Q: My target is the sulfur carrier subunit of molybdopterin synthase from TACK group archaea: MKILVEVYGVLREIMGWKKMTYKVEDGLTVASLLDLILEEYPKARDVILEGGAVKDYVKVLIDGRDFRFIEGLKTKLRDGSVVSIFPPAGGG

The starting nanobody is: QLQLVESGGGLVQAGGSMRLSCAASGSIADYAMGWHRQAPGKQRELVAAIRFLETYYDDSVKGRFTISRDNTKNTVYLQMNSLKVEDTAVYYCARLSVRDLRALYWGQGTQVTVSS

This is the structural model for those sequences.
Amino acid sequence: MKILVEVYGVLREIMGWKKMTYKVEDGLTVASLLDLILEEYPKARDVILEGGAVKDYVKVLIDGRDFRFIEGLKTKLRDGSVVSIFPPAGGG
Amino acid sequence: QLQLVESGGGLVQAGGSMRLSCAASGSIADYAMGWHRQAPGKQRELVAAIRFLETYYDDSVKGRFTISRDNTKNTVYLQMNSLKVEDTAVYYCARLSVRDLRALYWGQGTQVTVSS
């Protein structure tokens, strides 16, 4: 299946793109997708993760819905899903 | 040299719960981590693993065991619920390759004994 990943803020600089189509196996979870991204882009790990979990202020939207309000990291993706990743707001 | 030290093992009645901990002497943030077990007369087998976020469980423990990690404390946990006599084994913490979950370093092991 195909997943569109959109990244924002500093993640655009780290990854070098704004949107990327991922070809993945059916039933891939949010955890599995993020692990693919974090393996490819090590500099994104400290932006997205804290203590082995997704940071509270990082937003991961699945078709506009926050993954935490679906099934969290266990949320299964579907063909044509749009995954949007927002880093913590840059206030610092 | 990396050291992995397991704790939390012991004797528990069937149906009970137990939490294992594994303290690492160095950073675990860039590695997969896992738990293997070895029952008497059997080969060591992977029970649970965690990459950055994604988890793996052997079918025999799925739904009963939960692996987690705290990279700020360099510690990995295994929460074991609904324990069965068949879960009796020495449990080993391991640092794993992220790519293929191959064990790179082993802990000393901690005994878990489940009595009927």

How does it sit, numbering each chain sequentially?

A: Mainly through CDR2, where F52, L53 and E54 make backbone hydrogen bonds with the target's helical D35. F52 lies against target L38, E39 and R45, and L53 nestles among target residues including L34, L49 and L73. In CDR1, D30 forms a salt bridge with target R45. All structures and outcomes here are computed, not measured.

Q: Assume R51A is introduced in CDR2. Is binding predicted to drop?

A: No, it's predicted to rise. Arginine only grazes target D35, whereas alanine rests against it, and binder V98 gains contact with target D35 and L36. Less bulk probably lets the loops settle closer. This variant becomes the current lead.

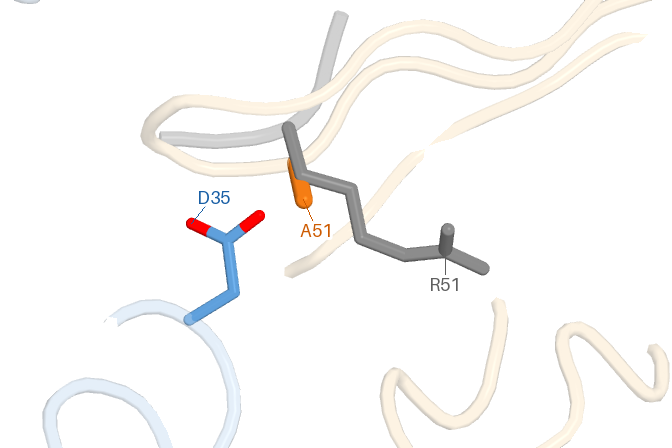
R51A beside target D35, with the old side chain gray, the new one orange and the target blue. Here and below, any dashes link polar atoms that lie close in one sampled model; the text follows the consensus of the predictions, so the two can differ.

Q: Sort A51G/A103G: stronger binder, weaker binder, or no change?

A: Weaker, as modelled. Glycine gives up most of A51's contact with target D35, while position 103 in CDR3 has no lasting contact either way. The lost methyl at 51 is the likelier cause, though neither edit is isolated.

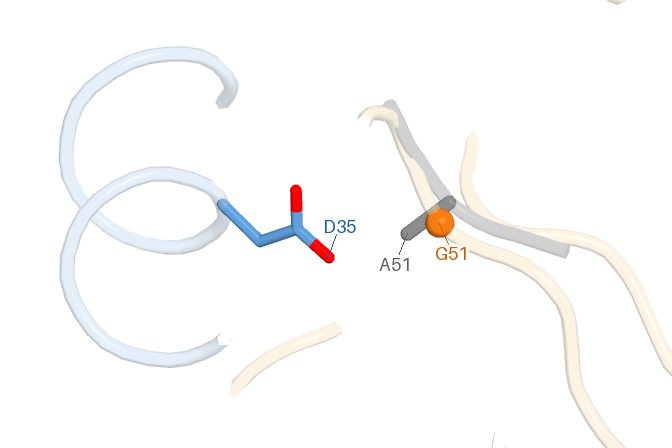
A51G beside target D35.

Q: Does F52Q weaken or strengthen binding?

A: It weakens predicted binding. Glutamine keeps the backbone bond and reaches target L49, but no longer packs against target D35 or E39. A polar amide may be a poor neighbour for the target's L38 and L49.

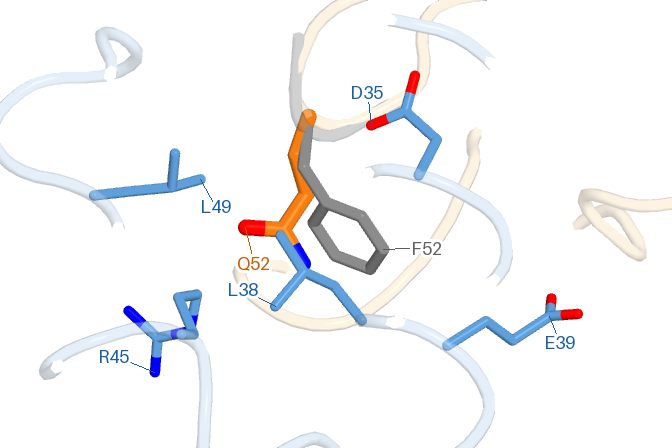
F52Q among target D35, L38, E39, R45 and L49.

Q: Characterise the effect of D30N/F52L.

A: Very unfavourable in the prediction. Asparagine removes the charge that pairs with target R45, and leucine replaces the ring lying along the helix. The variant cannot be placed reliably, so its contacts and each edit's share are unknown.

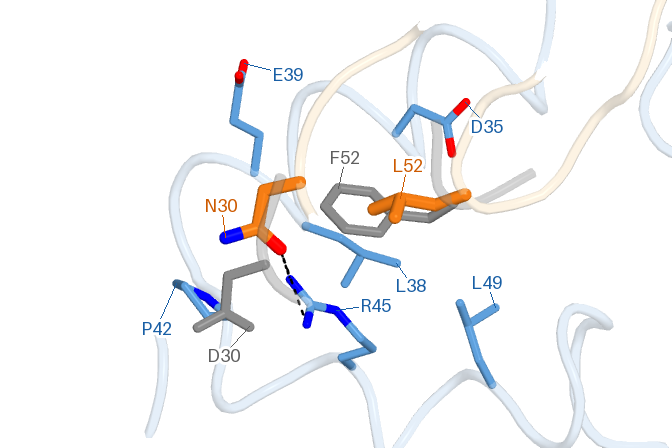
D30N/F52L with target residues including D35, L38, P42 and R45.

Q: Suppose CDR3 takes L96V/S97R. Is binding predicted to drop?

A: No, it's predicted to rise sharply, making this the current lead. Both positions only skim target E39 before and after. Elsewhere, binder Y56 gains a hydrogen bond to target D35 and binder D30 a backbone bond to target R45, while binder E54 loses its bond to target S32. Added positive charge may suit the acidic helix, but direct contacts don't explain the gain.

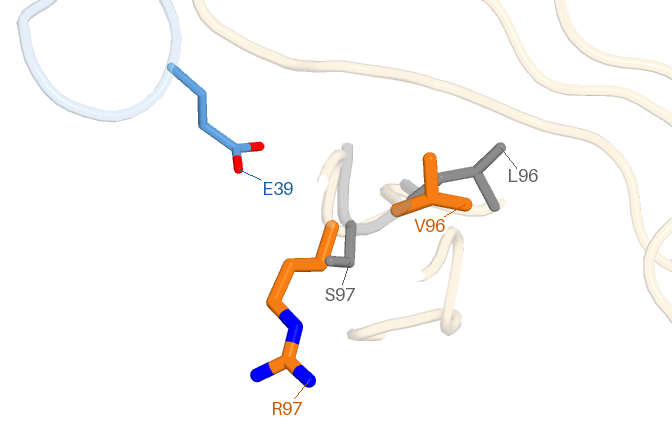
L96V/S97R near target E39.

Q: Where does Y56N/R99Y belong: stronger, weaker or unchanged?

A: Weaker, by prediction. Asparagine loses Y56's hydrogen bonds to target S32 and D35, probably for lack of reach. Tyrosine at 99 still touches target L36 but removes a positive charge. Either could matter.

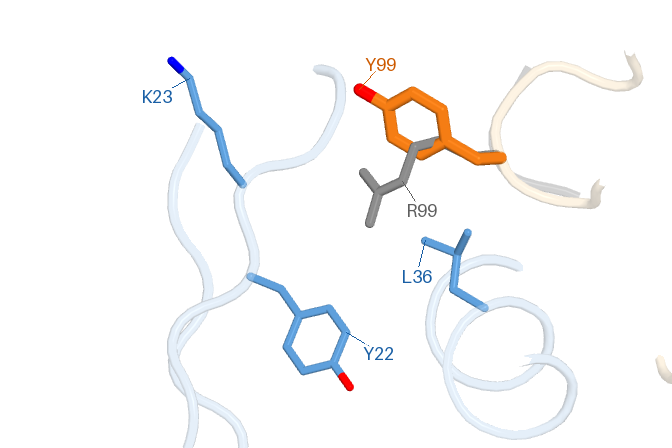
R99Y with target Y22, K23 and L36.

Q: Does D30G/V98L strengthen binding or weaken it?

A: It is expected to weaken it. Glycine keeps the backbone bond to target R45 but forfeits the salt bridge. Leucine retains V98's contacts with target D35 and E39, yet both it and binder R99 lose hold of target L36.

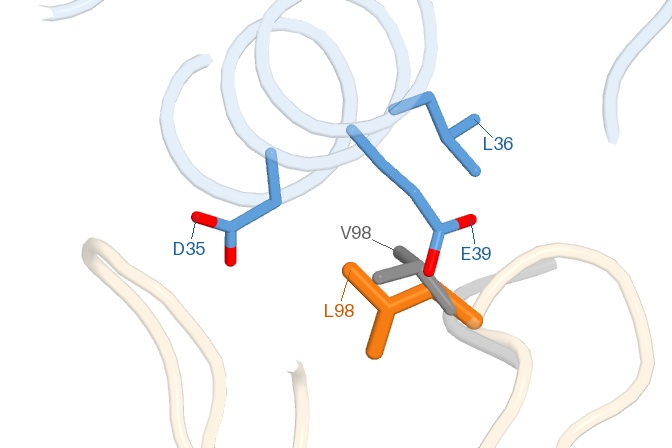
V98L against target D35, L36 and E39.

Q: How would you characterise A51K/V98K?

A: Predicted binding suffers badly. K51 scarcely reaches target D35. K98 forms a salt bridge with target E39, but loses valine's packing along the helix and sits near the like-charged target R45. One new charge pair apparently cannot offset the poorer fit.

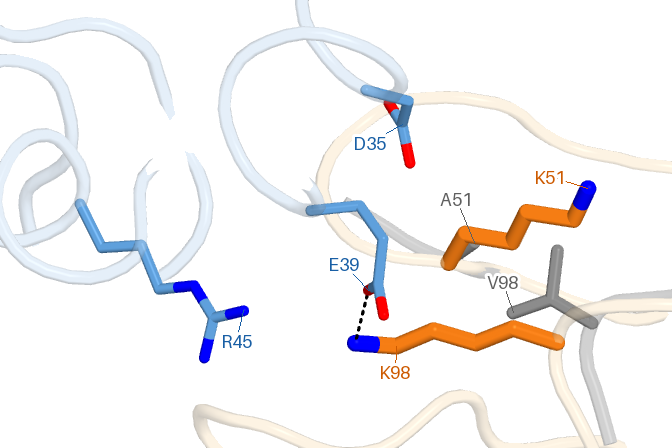
A51K/V98K near target D35, E39 and R45, with the old binder laid onto the new pose.

Q: With A32S in CDR1, is binding predicted to drop?

A: No, it's predicted to stay about level. Alanine has no stable target contact and serine merely brushes target E39, so the hydroxyl seems to add little. The current lead keeps alanine.

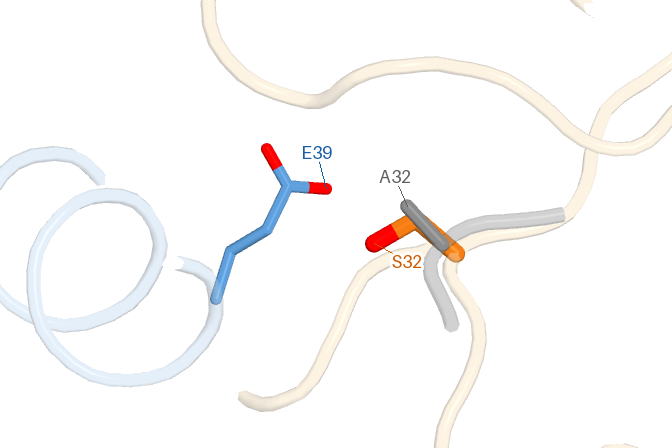
A32S near target E39.

Q: Is F52I/V96R a stronger binder, a weaker one, or no different?

A: Far weaker, as computed. A branched side chain replaces the ring against the target helix, and a long, charged one replaces a valine that hardly meets target E39. No dependable pose emerges to show which matters more.

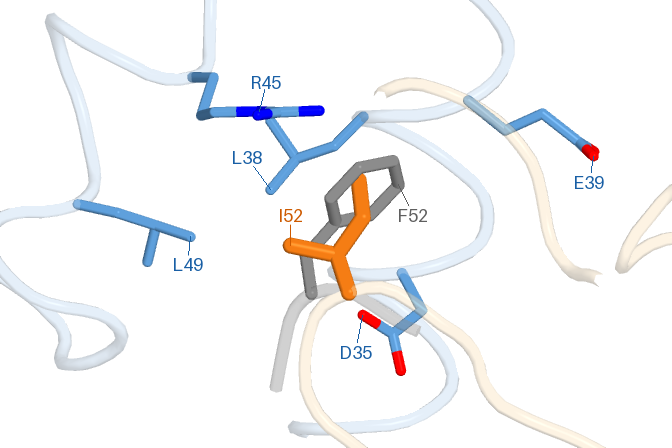
F52I with target D35, L38, E39, R45 and L49.

Q: Does E54M weaken or strengthen binding?

A: Neither; the prediction is roughly steady, and the edit isn't kept. Methionine preserves contact with target A31 and adds packing against target D35, but binder Y56 and D30 each lose a hydrogen bond. These changes may cancel.

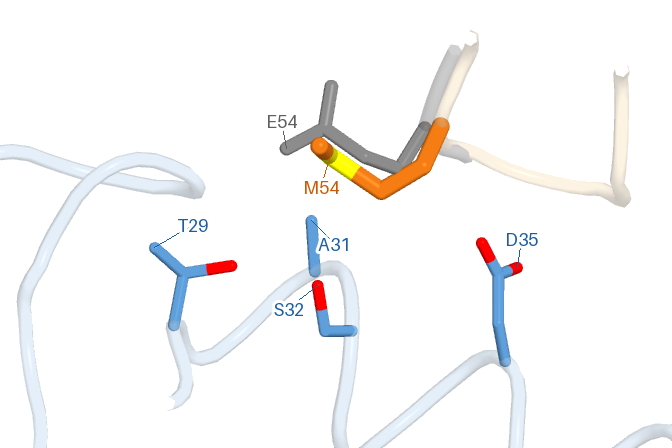
E54M beside target T29, A31, S32 and D35.

Q: What is the effect of E54Q/R99F?

A: Strongly unfavourable for modelled binding. Glutamine keeps glutamate's contacts and adds a hydrogen bond to target S32, while phenylalanine still meets target L36. The contacts don't explain the fall; losing arginine's charge is one possibility.

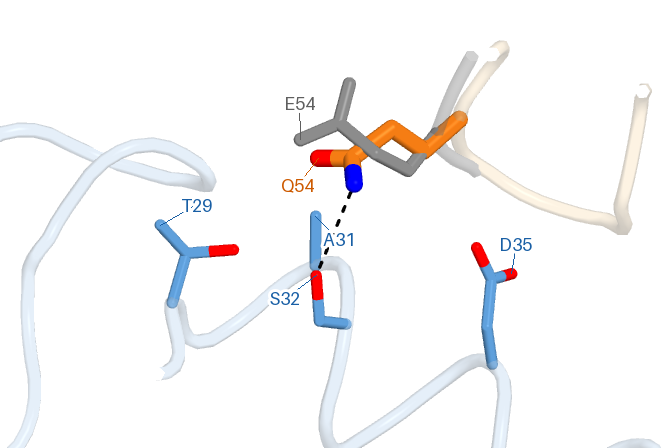
E54Q beside target T29, A31, S32 and D35.

Q: Assume D30E/A51N is introduced. Should binding drop?

A: Yes, it's predicted to drop steeply. Despite having the same charge, the longer glutamate loses both the salt bridge and the backbone bond to target R45, suggesting that geometry matters. N51 still rests on target D35, but binder Y56 loses its bond there, so both edits may contribute.

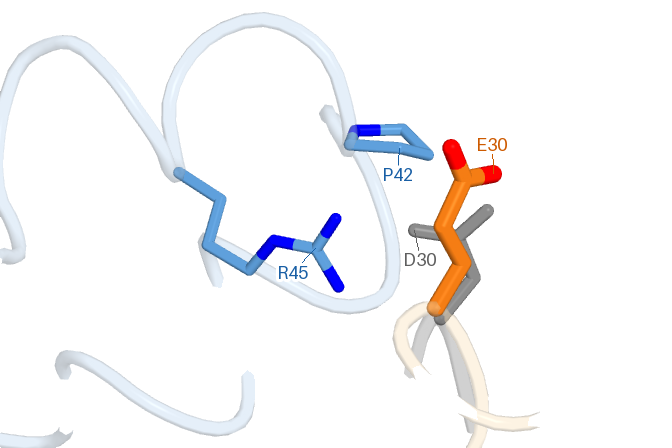
D30E near target P42 and R45.

Q: Sort A29I/E54T: stronger, weaker or no change?

A: Stronger in the prediction, and it becomes the current lead. Isoleucine reaches target R45, where alanine had no lasting contact, although binder F52's packing and binder D30's backbone bond there are lost. Threonine adds packing and a hydrogen bond to target D35 while removing a negative charge near it. Both edits plausibly help.

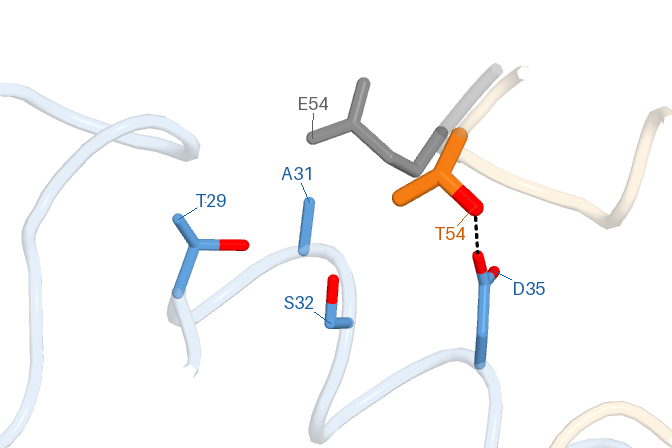
E54T beside target T29, A31, S32 and D35.

Q: Does V98K alone weaken or strengthen binding?

A: It greatly weakens predicted binding. Lysine still touches target D35 and L36 and adds S32. It keeps the backbone bond to target E39 but loses valine's packing there, forming no salt bridge. This spot seems to prefer a compact, nonpolar group despite the surrounding acids.

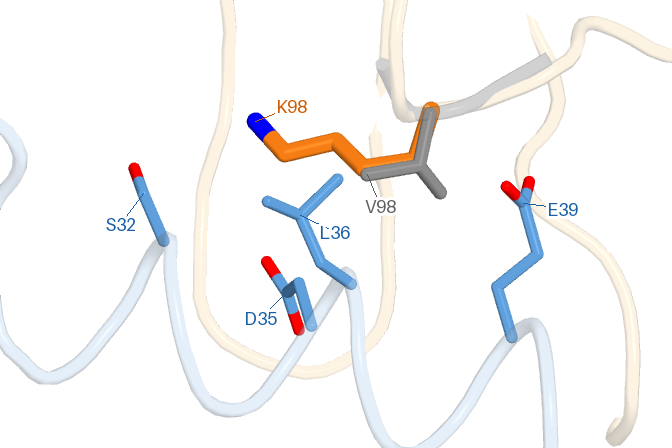
V98K against target S32, D35, L36 and E39.

Q: Characterise the effect of R99W.

A: Computed binding suffers heavily. In the current lead, arginine leans on target L36 and hydrogen-bonds to the backbone of target K23. Tryptophan keeps only the packing, so that bond or the positive charge probably matters.

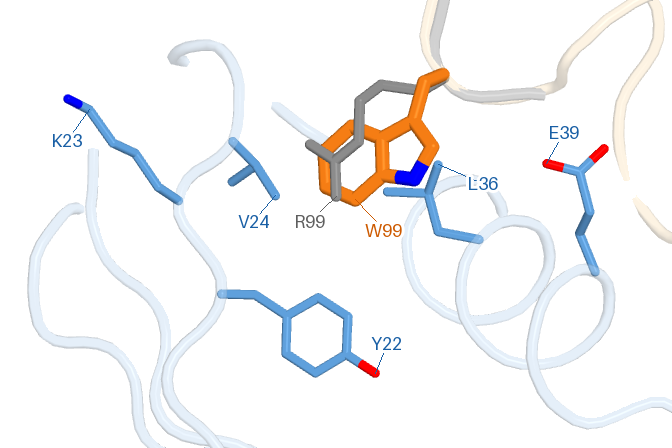
R99W with target Y22, K23, V24, L36 and E39.

Q: If T54P/R97K goes in, is binding predicted to drop?

A: Yes, the predicted drop is large. Proline has neither a backbone NH nor a hydroxyl, and it loses threonine's bonds to target D35. Lysine loses R97's faint contact with target E39. Binder I29, D30 and V98 also shed contacts, suggesting a wider shift.

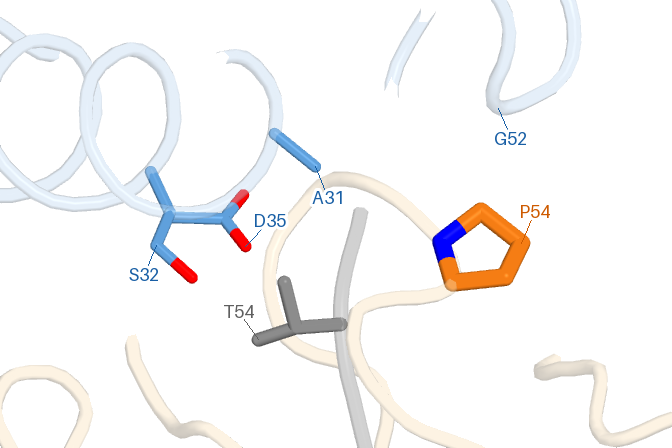
T54P with target A31, S32, D35 and G52.

Q: Which bin takes A51H/L53T: stronger, weaker or unchanged?

A: Much weaker, by prediction, with no trustworthy pose. Histidine may crowd target D35 where alanine fits, and the smaller, polar threonine may fail to fill leucine's place among target L34, L49 and L73. Their effects can't be separated.

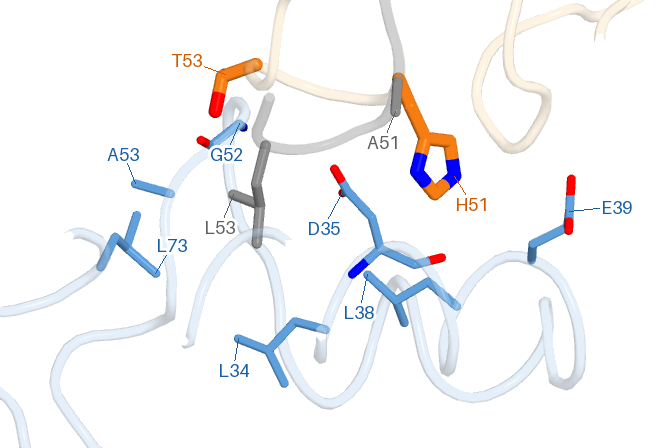
A51H/L53T laid onto the earlier design's pose, near target residues including L34, D35 and L73.

Q: Does F52L by itself weaken or strengthen binding?

A: Neither; predicted binding is about the same, and the current lead keeps F52. Leucine retains the backbone bond and contact with target L38, trading packing on target D35 and E39 for R45 and L49. Glutamine makes the same contacts in an earlier lead yet fares worse, so nonpolar character may count more than the ring.

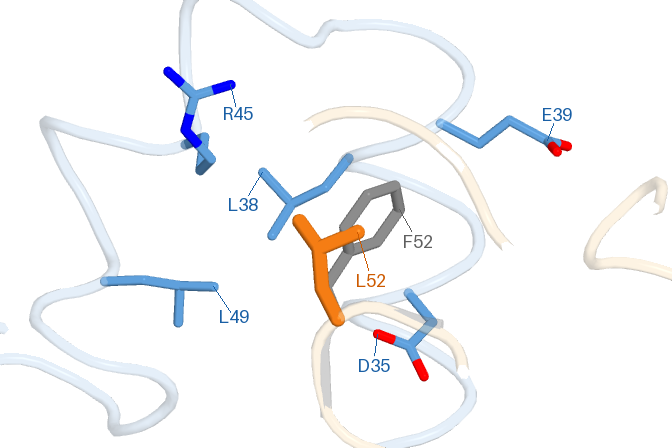
F52L among target D35, L38, E39, R45 and L49.

Q: Which design ranks highest overall?

A: The one carrying A29I/R51A/E54T/L96V/S97R, which has a confidently modelled interface and is predicted to bind far better than the start: QLQLVESGGGLVQAGGSMRLSCAASGSIIDYAMGWHRQAPGKQRELVAAIAFLTTYYDDSVKGRFTISRDNTKNTVYLQMNSLKVEDTAVYYCARVRVRDLRALYWGQGTQVTVSS

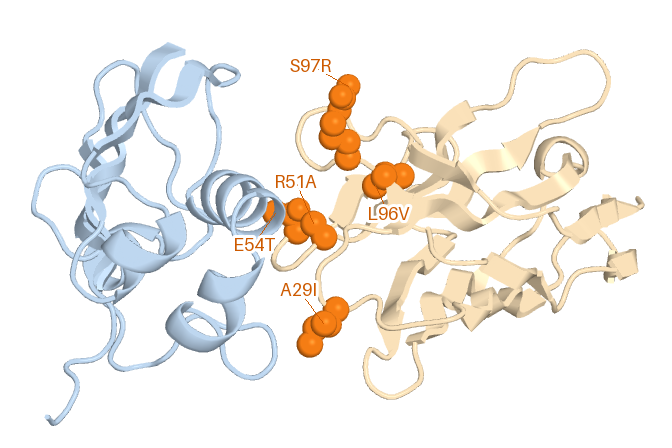
The whole final complex, target pale blue and binder pale orange, with side chains that differ from the start as orange spheres.

Q: What does this target want from a binder?

A: The predictions favour a CDR2 fitted closely around target D35, with backbone bonds from binder positions 52 to 54. That means alanine at 51, phenylalanine or leucine at 52, leucine at 53 for the hydrophobic patch, and threonine at 54. In CDR1, they favour D30 paired with target R45, with I29 alongside. In CDR3, they favour compact V98 on the helix and R99 reaching the target's K23 backbone, supported by the V96/R97 pair.

They disfavour glutamine at 52, lysine at 98 and tryptophan at 99. Evidence drawn mostly from paired edits also argues against glycine or bulky residues at 51, proline at 54, other aromatics at 99, and replacing D30, even with another acid.